# Nanobody changes at the surface of an HTH psq-type domain

A helical phenylalanine, with a large hydrophobic ring, distinguished the site studied on this HTH psq-type domain-containing protein. All structures and binding effects below were computed, and experiments might show otherwise.

Target sequence: MESKYTKRYTEEFKRDAIALVDSSGKTVTAVARELGISSESLRGWYRKAKAERGEGTPGELSSAEREELKRLRRENREQQQTIEILKKATAFFVKENDR

Starting nanobody: QVQLVESGGGSAQPGGSLRLSCAVSGSGFSIDNMGWFRQAPGKQRELVARIEVEDGRKNYADSVKGRFTISRDNGWNTVYLQSNSLKPEDSAVYYCNVITEDYETKEHSLYWGQGTQVTVSS

The predicted pose of the binder on its target:
Amino acid sequence: MESKYTKRYTEEFKRDAIALVDSSGKTVTAVARELGISSESLRGWYRKAKAERGEGTPGELSSAEREELKRLRRENREQQQTIEILKKATAFFVKENDR
Amino acid sequence: QVQLVESGGGSAQPGGSLRLSCAVSGSGFSIDNMGWFRQAPGKQRELVARIEVEDGRKNYADSVKGRFTISRDNGWNTVYLQSNSLKPEDSAVYYCNVITEDYETKEHSLYWGQGTQVTVSS
Repeated sequence: MESKYTKRYTEEFKRDAIALVDSSGKTVTAVARELGISSESLRGWYRKAKAERGEGTPGELSSAEREELKRLRRENREQQQTIEILKKATAFFVKENDR
Repeated sequence: QVQLVESGGGSAQPGGSLRLSCAVSGSGFSIDNMGWFRQAPGKQRELVARIEVEDGRKNYADSVKGRFTISRDNGWNTVYLQSNSLKPEDSAVYYCNVITEDYETKEHSLYWGQGTQVTVSS
């Protein structure tokens, strides 16, 4: 189902919207409302842009918080790898028990 | 490809009126919505009014409700802002804003006019 709520935007549109957030001092939600776009979409674009620049969000994390986030992300990746191993092992045992 | 031509700005006395217009030209797109933003010196650019082309739904900033009316001319792709009961705090550069959809790619693009000064004397 295609609807006007599944809108596609040019990269220039996204950059202009992000710049408006940065320059206005308004929240992402307020700017999205003014532009008539989804606040969830603008928030996603804004977060991505900040990450690519290596900048934190307003209200930046402390050094300790950044290290903990890095540790948690590494741990999450390791857990996902373990889950994939277990999925493969489970599939193997199901196949082996199939008559 | 998309060109916006603004007009109607200028000076007014408090309680007066101005009518802003913005004509959109070009080909290969449909207009999704049109509107007006404004920016006073030292202040943030803010929405004034927006009109959705498909259903005619209008949205106004609280500060202009009841005083400003947005409308459009279907045949000419022109949006108007009738600005009545003007106050000194309405003084700003007013920017036409248009969101288009390319009819082939379905991508939305955002365009701004050059801006027109509205000055309401105190």

Numbering ran sequentially along each chain, without an antibody scheme. Initially, the binder's CDR3 rested Ile99 and Leu110 against that phenylalanine, target Phe13, while binder His108 formed backbone hydrogen bonds with target Arg8 and Thr10. CDR2 and framework residues met target Glu34 and Leu35. Every change was made in the binder, on the best design so far.

## Arginine 50 to tyrosine, lysine 106 to arginine

In CDR2, Arg50 hydrogen-bonded to the backbone of target Glu34 and lay against Leu35; in CDR3, Lys106 grazed target Arg8. Predicted binding weakened relative to the starting design. No reliable pose emerged, but tyrosine may have been unable to reproduce arginine's flexible reach to the backbone.

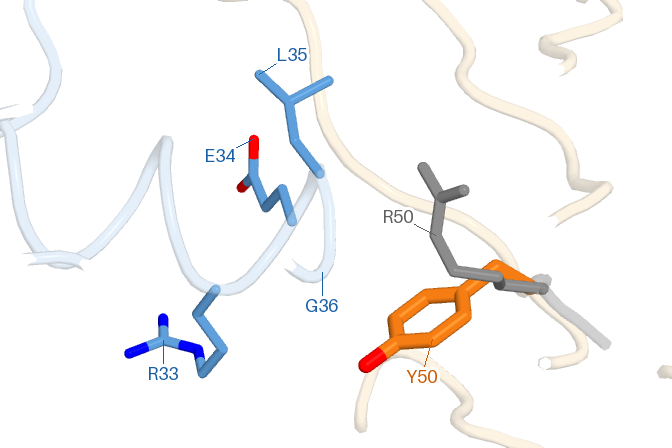
Arginine 50 to tyrosine near target Arg33 to Gly36, with the old side chain gray, the new one orange and target residues blue. Only one of the repeated predictions is pictured each time, with dashes for its possible hydrogen bonds; the text counts only contacts that most of the models share.

## Glutamate 107 to leucine

Glu107, in CDR3, rested on target Thr10. The mutant was predicted to bind about as strongly as the starting design and was not kept. Its placement was uncertain, but the negative charge appeared dispensable.

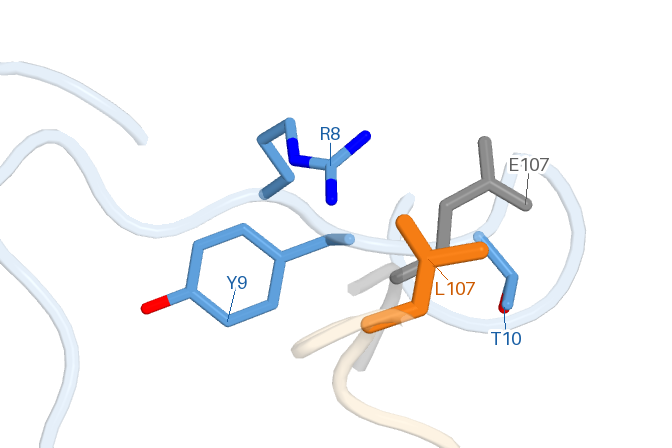
Glutamate 107 to leucine beside target Arg8, Tyr9 and Thr10.

## Aspartate 32 to asparagine, leucine 110 to alanine

Asp32, in CDR1, formed a salt bridge with target Lys7, and Leu110 covered target Phe13. The predicted verdict was worse, without a dependable pose. Alanine probably left the aromatic ring less covered, although the lost charge could also have contributed.

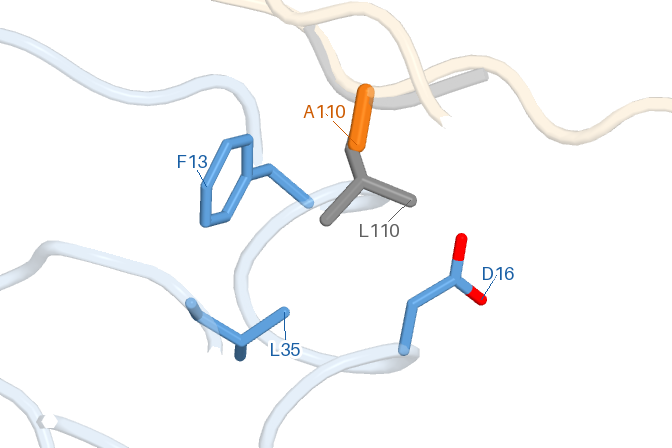
Leucine 110 to alanine, overlaid on the earlier pose, near target Phe13, Asp16 and Leu35.

## Lysine 106 to glutamine, leucine 110 to tyrosine

Lys106 only brushed target Arg8, whereas Leu110 sat against Phe13. Modelling suggested that these changes hindered recognition of the target. The arrangement was unresolved, though a rigid, hydroxyl-bearing ring may have fitted poorly in leucine's place.

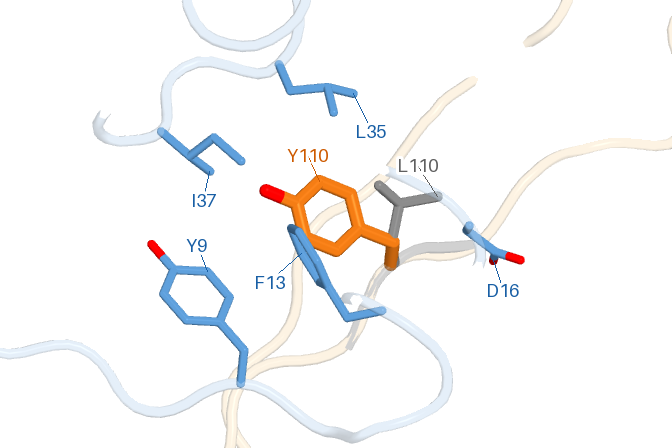
Leucine 110 to tyrosine, overlaid on the earlier pose, among target Tyr9, Phe13, Asp16, Leu35 and Ile37.

## Aspartate 32 to alanine, glutamate 54 to aspartate

Asp32 paired with target Lys7, while Glu54 in CDR2 had no lasting contact. Checked computationally, the mutant looked level with the starting design, which was retained. Neither new residue engaged the target steadily, suggesting that the salt bridge contributed little.

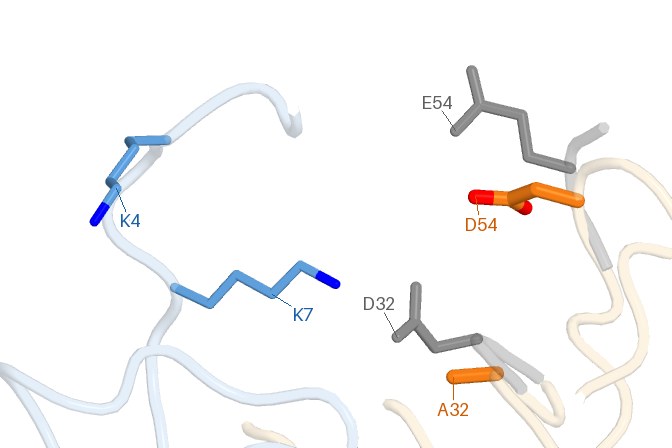
Aspartate 32 to alanine and glutamate 54 to aspartate, with target Lys4 and Lys7.

## Arginine 50 to asparagine, glutamate 54 to aspartate

Here the same change at the non-contacting Glu54 accompanied replacement of Arg50, which bonded to the target's Glu34 backbone. Predicted binding fell, and no trustworthy pose was obtained. Since Asp54 had been tolerated in the preceding mutant, asparagine's shorter reach was the likelier cause.

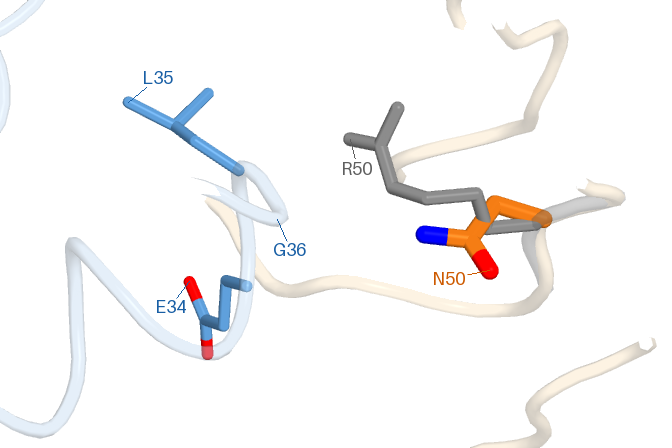
Arginine 50 to asparagine, overlaid on the earlier pose, near target Glu34, Leu35 and Gly36.

## Aspartate 32 to threonine, serine 109 to valine

Asp32 bridged to target Lys7, and Ser109 in CDR3 lightly touched target Thr10 and Phe13. This mutant was expected to bind less strongly than the starting design. Its pose was uncertain; because the bridge had seemed expendable, branched valine may have disturbed the loop.

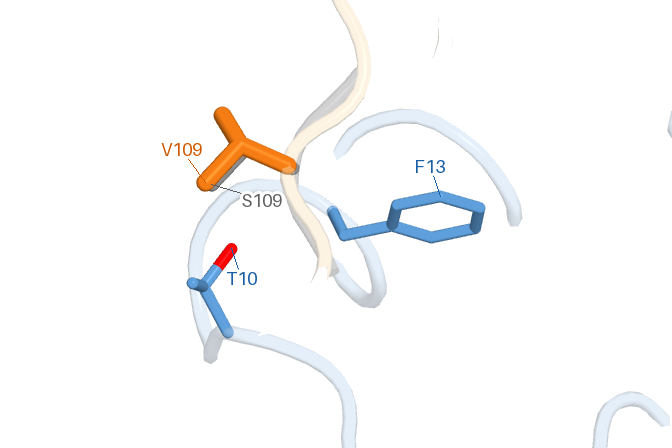
Serine 109 to valine, overlaid on the earlier pose, beside target Thr10 and Phe13.

## Arginine 50 to isoleucine, serine 109 to tyrosine

Arg50 contacted target Glu34 and Leu35, while Ser109 skimmed Thr10 and Phe13. The prediction came out worse, with no settled pose. Isoleucine's side chain could not donate a hydrogen bond and tyrosine added considerable bulk, so either could have been responsible.

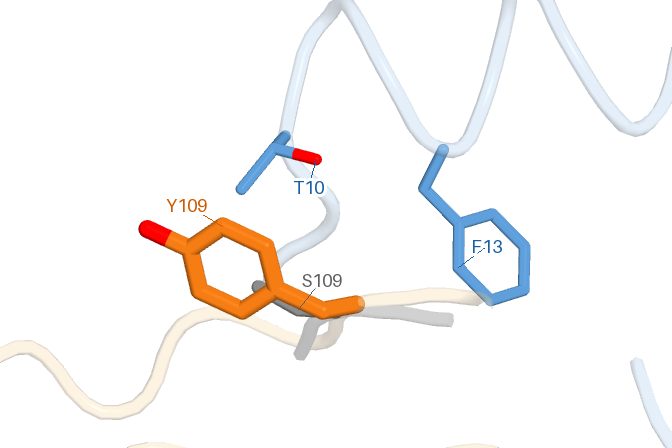
Serine 109 to tyrosine beside target Thr10 and Phe13.

## Arginine 50 to lysine, leucine 110 to proline

Arg50 held the target's Glu34 backbone, and Leu110 lay on target Phe13. The model indicated poorer recognition and offered no reliable geometry. Lysine preserved the charge but lacked arginine's broad hydrogen-bonding group, while proline may have distorted CDR3.

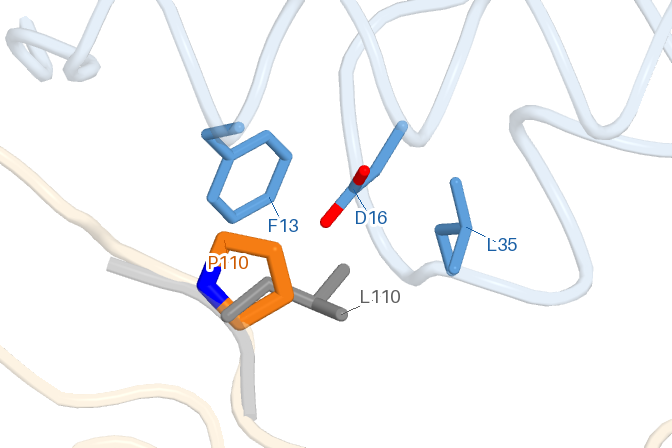
Leucine 110 to proline, overlaid on the earlier pose, near target Phe13, Asp16 and Leu35.

## Isoleucine 99 to valine, serine 109 to threonine

Ile99 pressed against target Phe13, which Ser109 only grazed, along with Thr10. In the calculations, these conservative changes looked like a step down. With the pose unresolved, reduced coverage by valine and crowding by threonine both remained plausible.

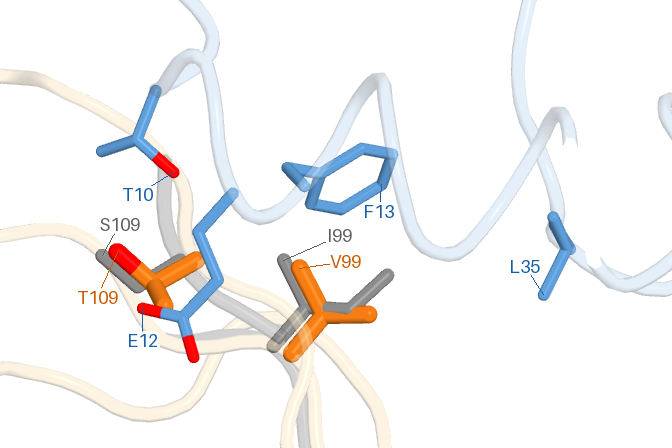
Isoleucine 99 to valine and serine 109 to threonine, with target Thr10, Glu12, Phe13 and Leu35.

## Aspartate 32 to tyrosine, leucine 110 to valine

The original residues met target Lys7 and Phe13, respectively. Predicted binding weakened against the starting design, again without a credible pose. Valine may have been too short to cover the ring, although the tyrosine's effect could not be separated.

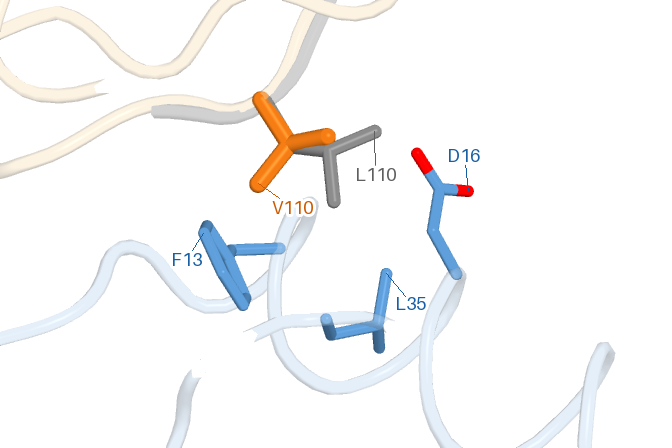
Leucine 110 to valine, overlaid on the earlier pose, near target Phe13, Asp16 and Leu35.

## Glutamate 101 to arginine, glutamate 107 to leucine

Within CDR3, Glu101 had no steady partner and Glu107 rested on target Thr10. The mutant was predicted to bind more strongly and became the best design so far. Arg101 formed a salt bridge with target Glu2, and Leu107 lay against target Arg8 and Thr10. Binder Asp32 lost its salt bridge, and His108 lost a hydrogen bond to the target's Arg8 backbone. Because Leu107 alone had been neutral, the charge reversal probably supplied the gain, perhaps with leucine's help.

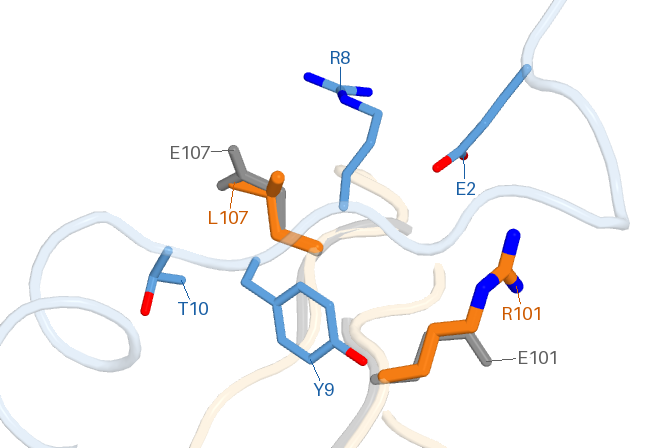
Glutamate 101 to arginine and glutamate 107 to leucine, with target Glu2, Arg8, Tyr9 and Thr10.

## Isoleucine 99 to leucine

Ile99 sat against target Phe13. The computed result was far worse than the best design so far, and the pose became unreliable. As these residues are isomers, the position apparently depended on side-chain shape as well as hydrophobicity.

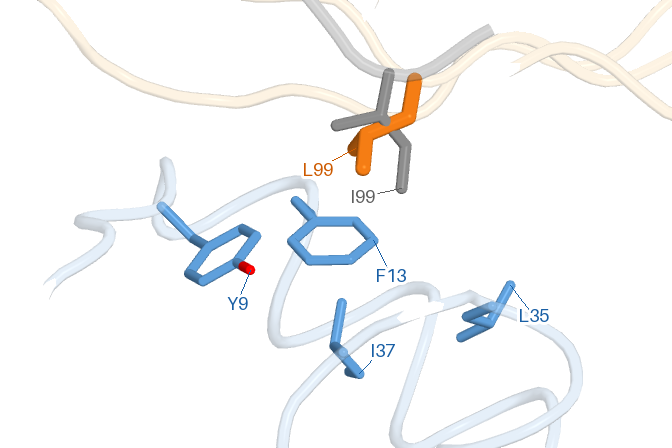
Isoleucine 99 to leucine among target Tyr9, Phe13, Leu35 and Ile37.

## Glutamate 52 to phenylalanine, leucine 110 to methionine

Glu52, in CDR2, made no persistent contact, and Leu110 covered target Phe13. Modelling suggested enhanced recognition, and both changes were carried forward. Phe52 settled against target Gly36, while Met110 reached target Phe13, Asp16, Ala17 and Leu35. Glycine's exposed backbone may have suited a flat ring, and flexible methionine may have filled space that other replacements could not, but neither change was tested alone.

Elsewhere, binder Asn33 and Ile99 gained contact with target Leu35, and framework Phe37 shifted from target Glu34 to Leu20. Binder Arg50 lost a hydrogen bond to the target's Arg33 backbone.

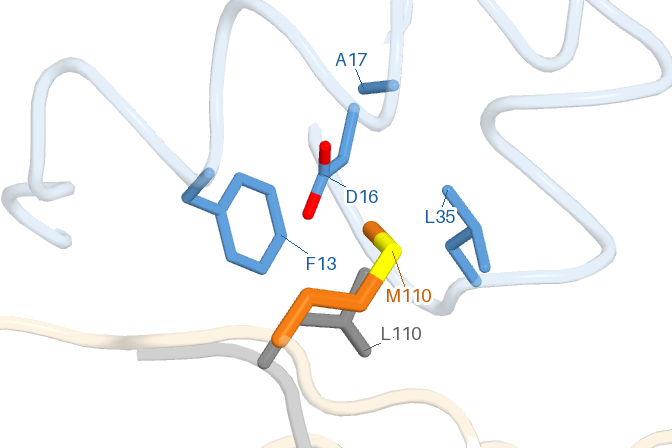
Leucine 110 to methionine among target Phe13, Asp16, Ala17 and Leu35.

## Asparagine 33 to serine

Asn33, in CDR1, hydrogen-bonded to the backbone of target Leu35. Assessed computationally, the mutant looked like an improvement and became the best design so far. Ser33 merely brushed Leu35, but framework Trp112 gained a hydrogen bond to target Asp16. The smaller residue may have let the surfaces settle together, although the contacts did not fully explain the gain.

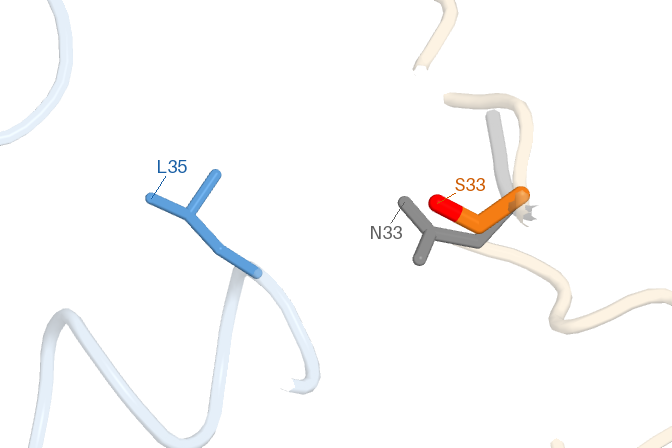
Asparagine 33 to serine beside target Leu35.

## Serine 33 to leucine, phenylalanine 52 to tyrosine

Ser33 grazed target Leu35, and Phe52 lay on Leu35 and Gly36. Predicted binding weakened sharply. Leu33 only skimmed those target residues, and Tyr52 made slight contact with target Arg33 and Gly36. Binder Met110 gained target Ala17, but Arg50, His108 and Trp112 lost contacts with target Leu35, Glu2 and Asp16, respectively. Added bulk at either position may have displaced the binder.

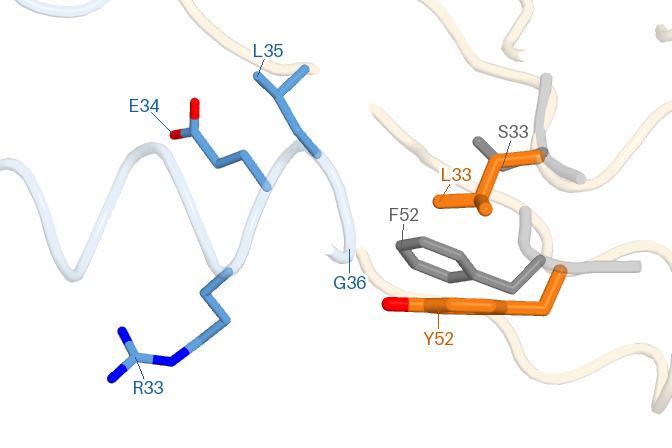
Serine 33 to leucine and phenylalanine 52 to tyrosine, with target Arg33 to Gly36.

## Arginine 57 to threonine, asparagine 59 to leucine

Both CDR2 residues brushed target Arg33, and Asn59 also grazed Glu34. The mutant was expected to bind about as strongly as the best design so far and was not adopted. Thr57 had no steady contact and Leu59 remained peripheral, suggesting a tolerant edge. Binder Leu107 and Trp112 lost contacts with target Tyr9 and Asp16, respectively, at no evident cost.

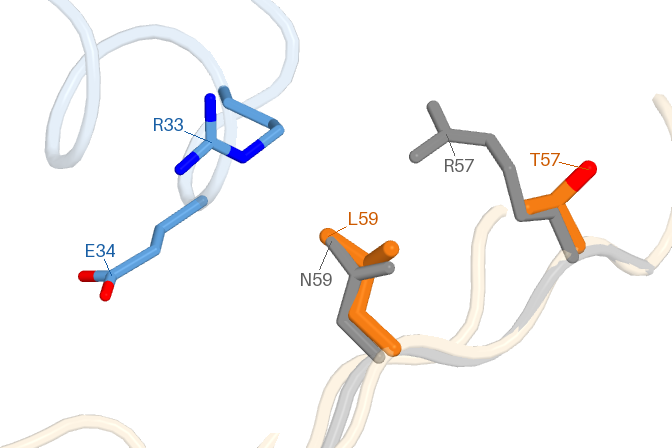
Arginine 57 to threonine and asparagine 59 to leucine, near target Arg33 and Glu34.

## Isoleucine 99 to serine, methionine 110 to isoleucine

Both original residues contacted target Phe13 and Leu35, and Met110 also reached Asp16. The prediction was far worse. Ser99 scarcely met Phe13, while Ile110 kept Phe13 and Asp16, but neither reached Leu35. Binder Arg50 also lost its bond to the target's Glu34 backbone, and Leu107 left target Tyr9. Together, the changes probably hollowed out the hydrophobic centre.

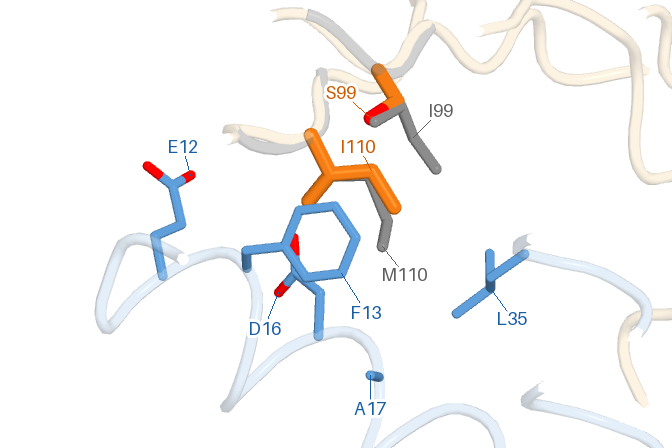
Isoleucine 99 to serine and methionine 110 to isoleucine, with target Glu12, Phe13, Asp16, Ala17 and Leu35.

## What the predictions favored

The best design overall carried Ser33, Phe52, Arg101, Leu107 and Met110. It was predicted to bind far better than the starting nanobody, with a confidently modelled interface.

Final nanobody: QVQLVESGGGSAQPGGSLRLSCAVSGSGFSIDSMGWFRQAPGKQRELVARIFVEDGRKNYADSVKGRFTISRDNGWNTVYLQSNSLKPEDSAVYYCNVITRDYETKLHSMYWGQGTQVTVSS

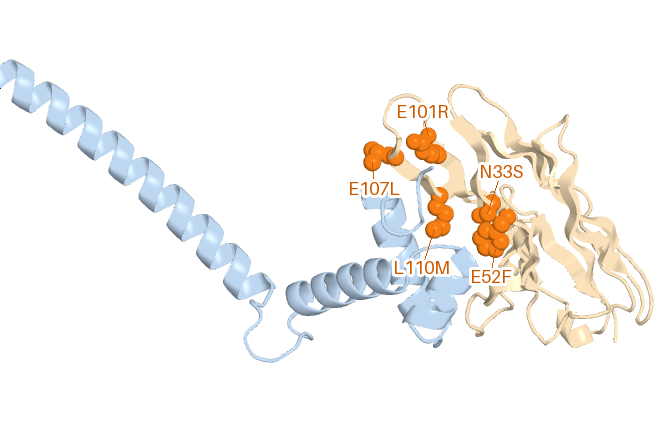
The final complex, with the target pale blue, the binder pale orange and side chains differing from the start as orange spheres.

The predictions favored close hydrophobic coverage of target Phe13 and Leu35, supplied by isoleucine at binder position 99 and methionine at 110. Beside this centre, they favored binder Arg50 bonding to the target's Glu34 backbone, phenylalanine at 52 over target Gly36, and a small residue at 33. Along the target's N-terminal loop, the preferred arrangement paired a positive residue at 101 with target Glu2 and retained the backbone bonds of binder His108, with Leu107 alongside. Framework Phe37 and Trp112 covered target Leu20.

The predictions argued against replacing binder Ile99 or Arg50, enlarging Ser109, placing short, rigid or aromatic residues at 110, and adding bulk at 33 and 52 together. Apart from the sensitivity of Ile99, these cautions rested on paired changes and were therefore less certain.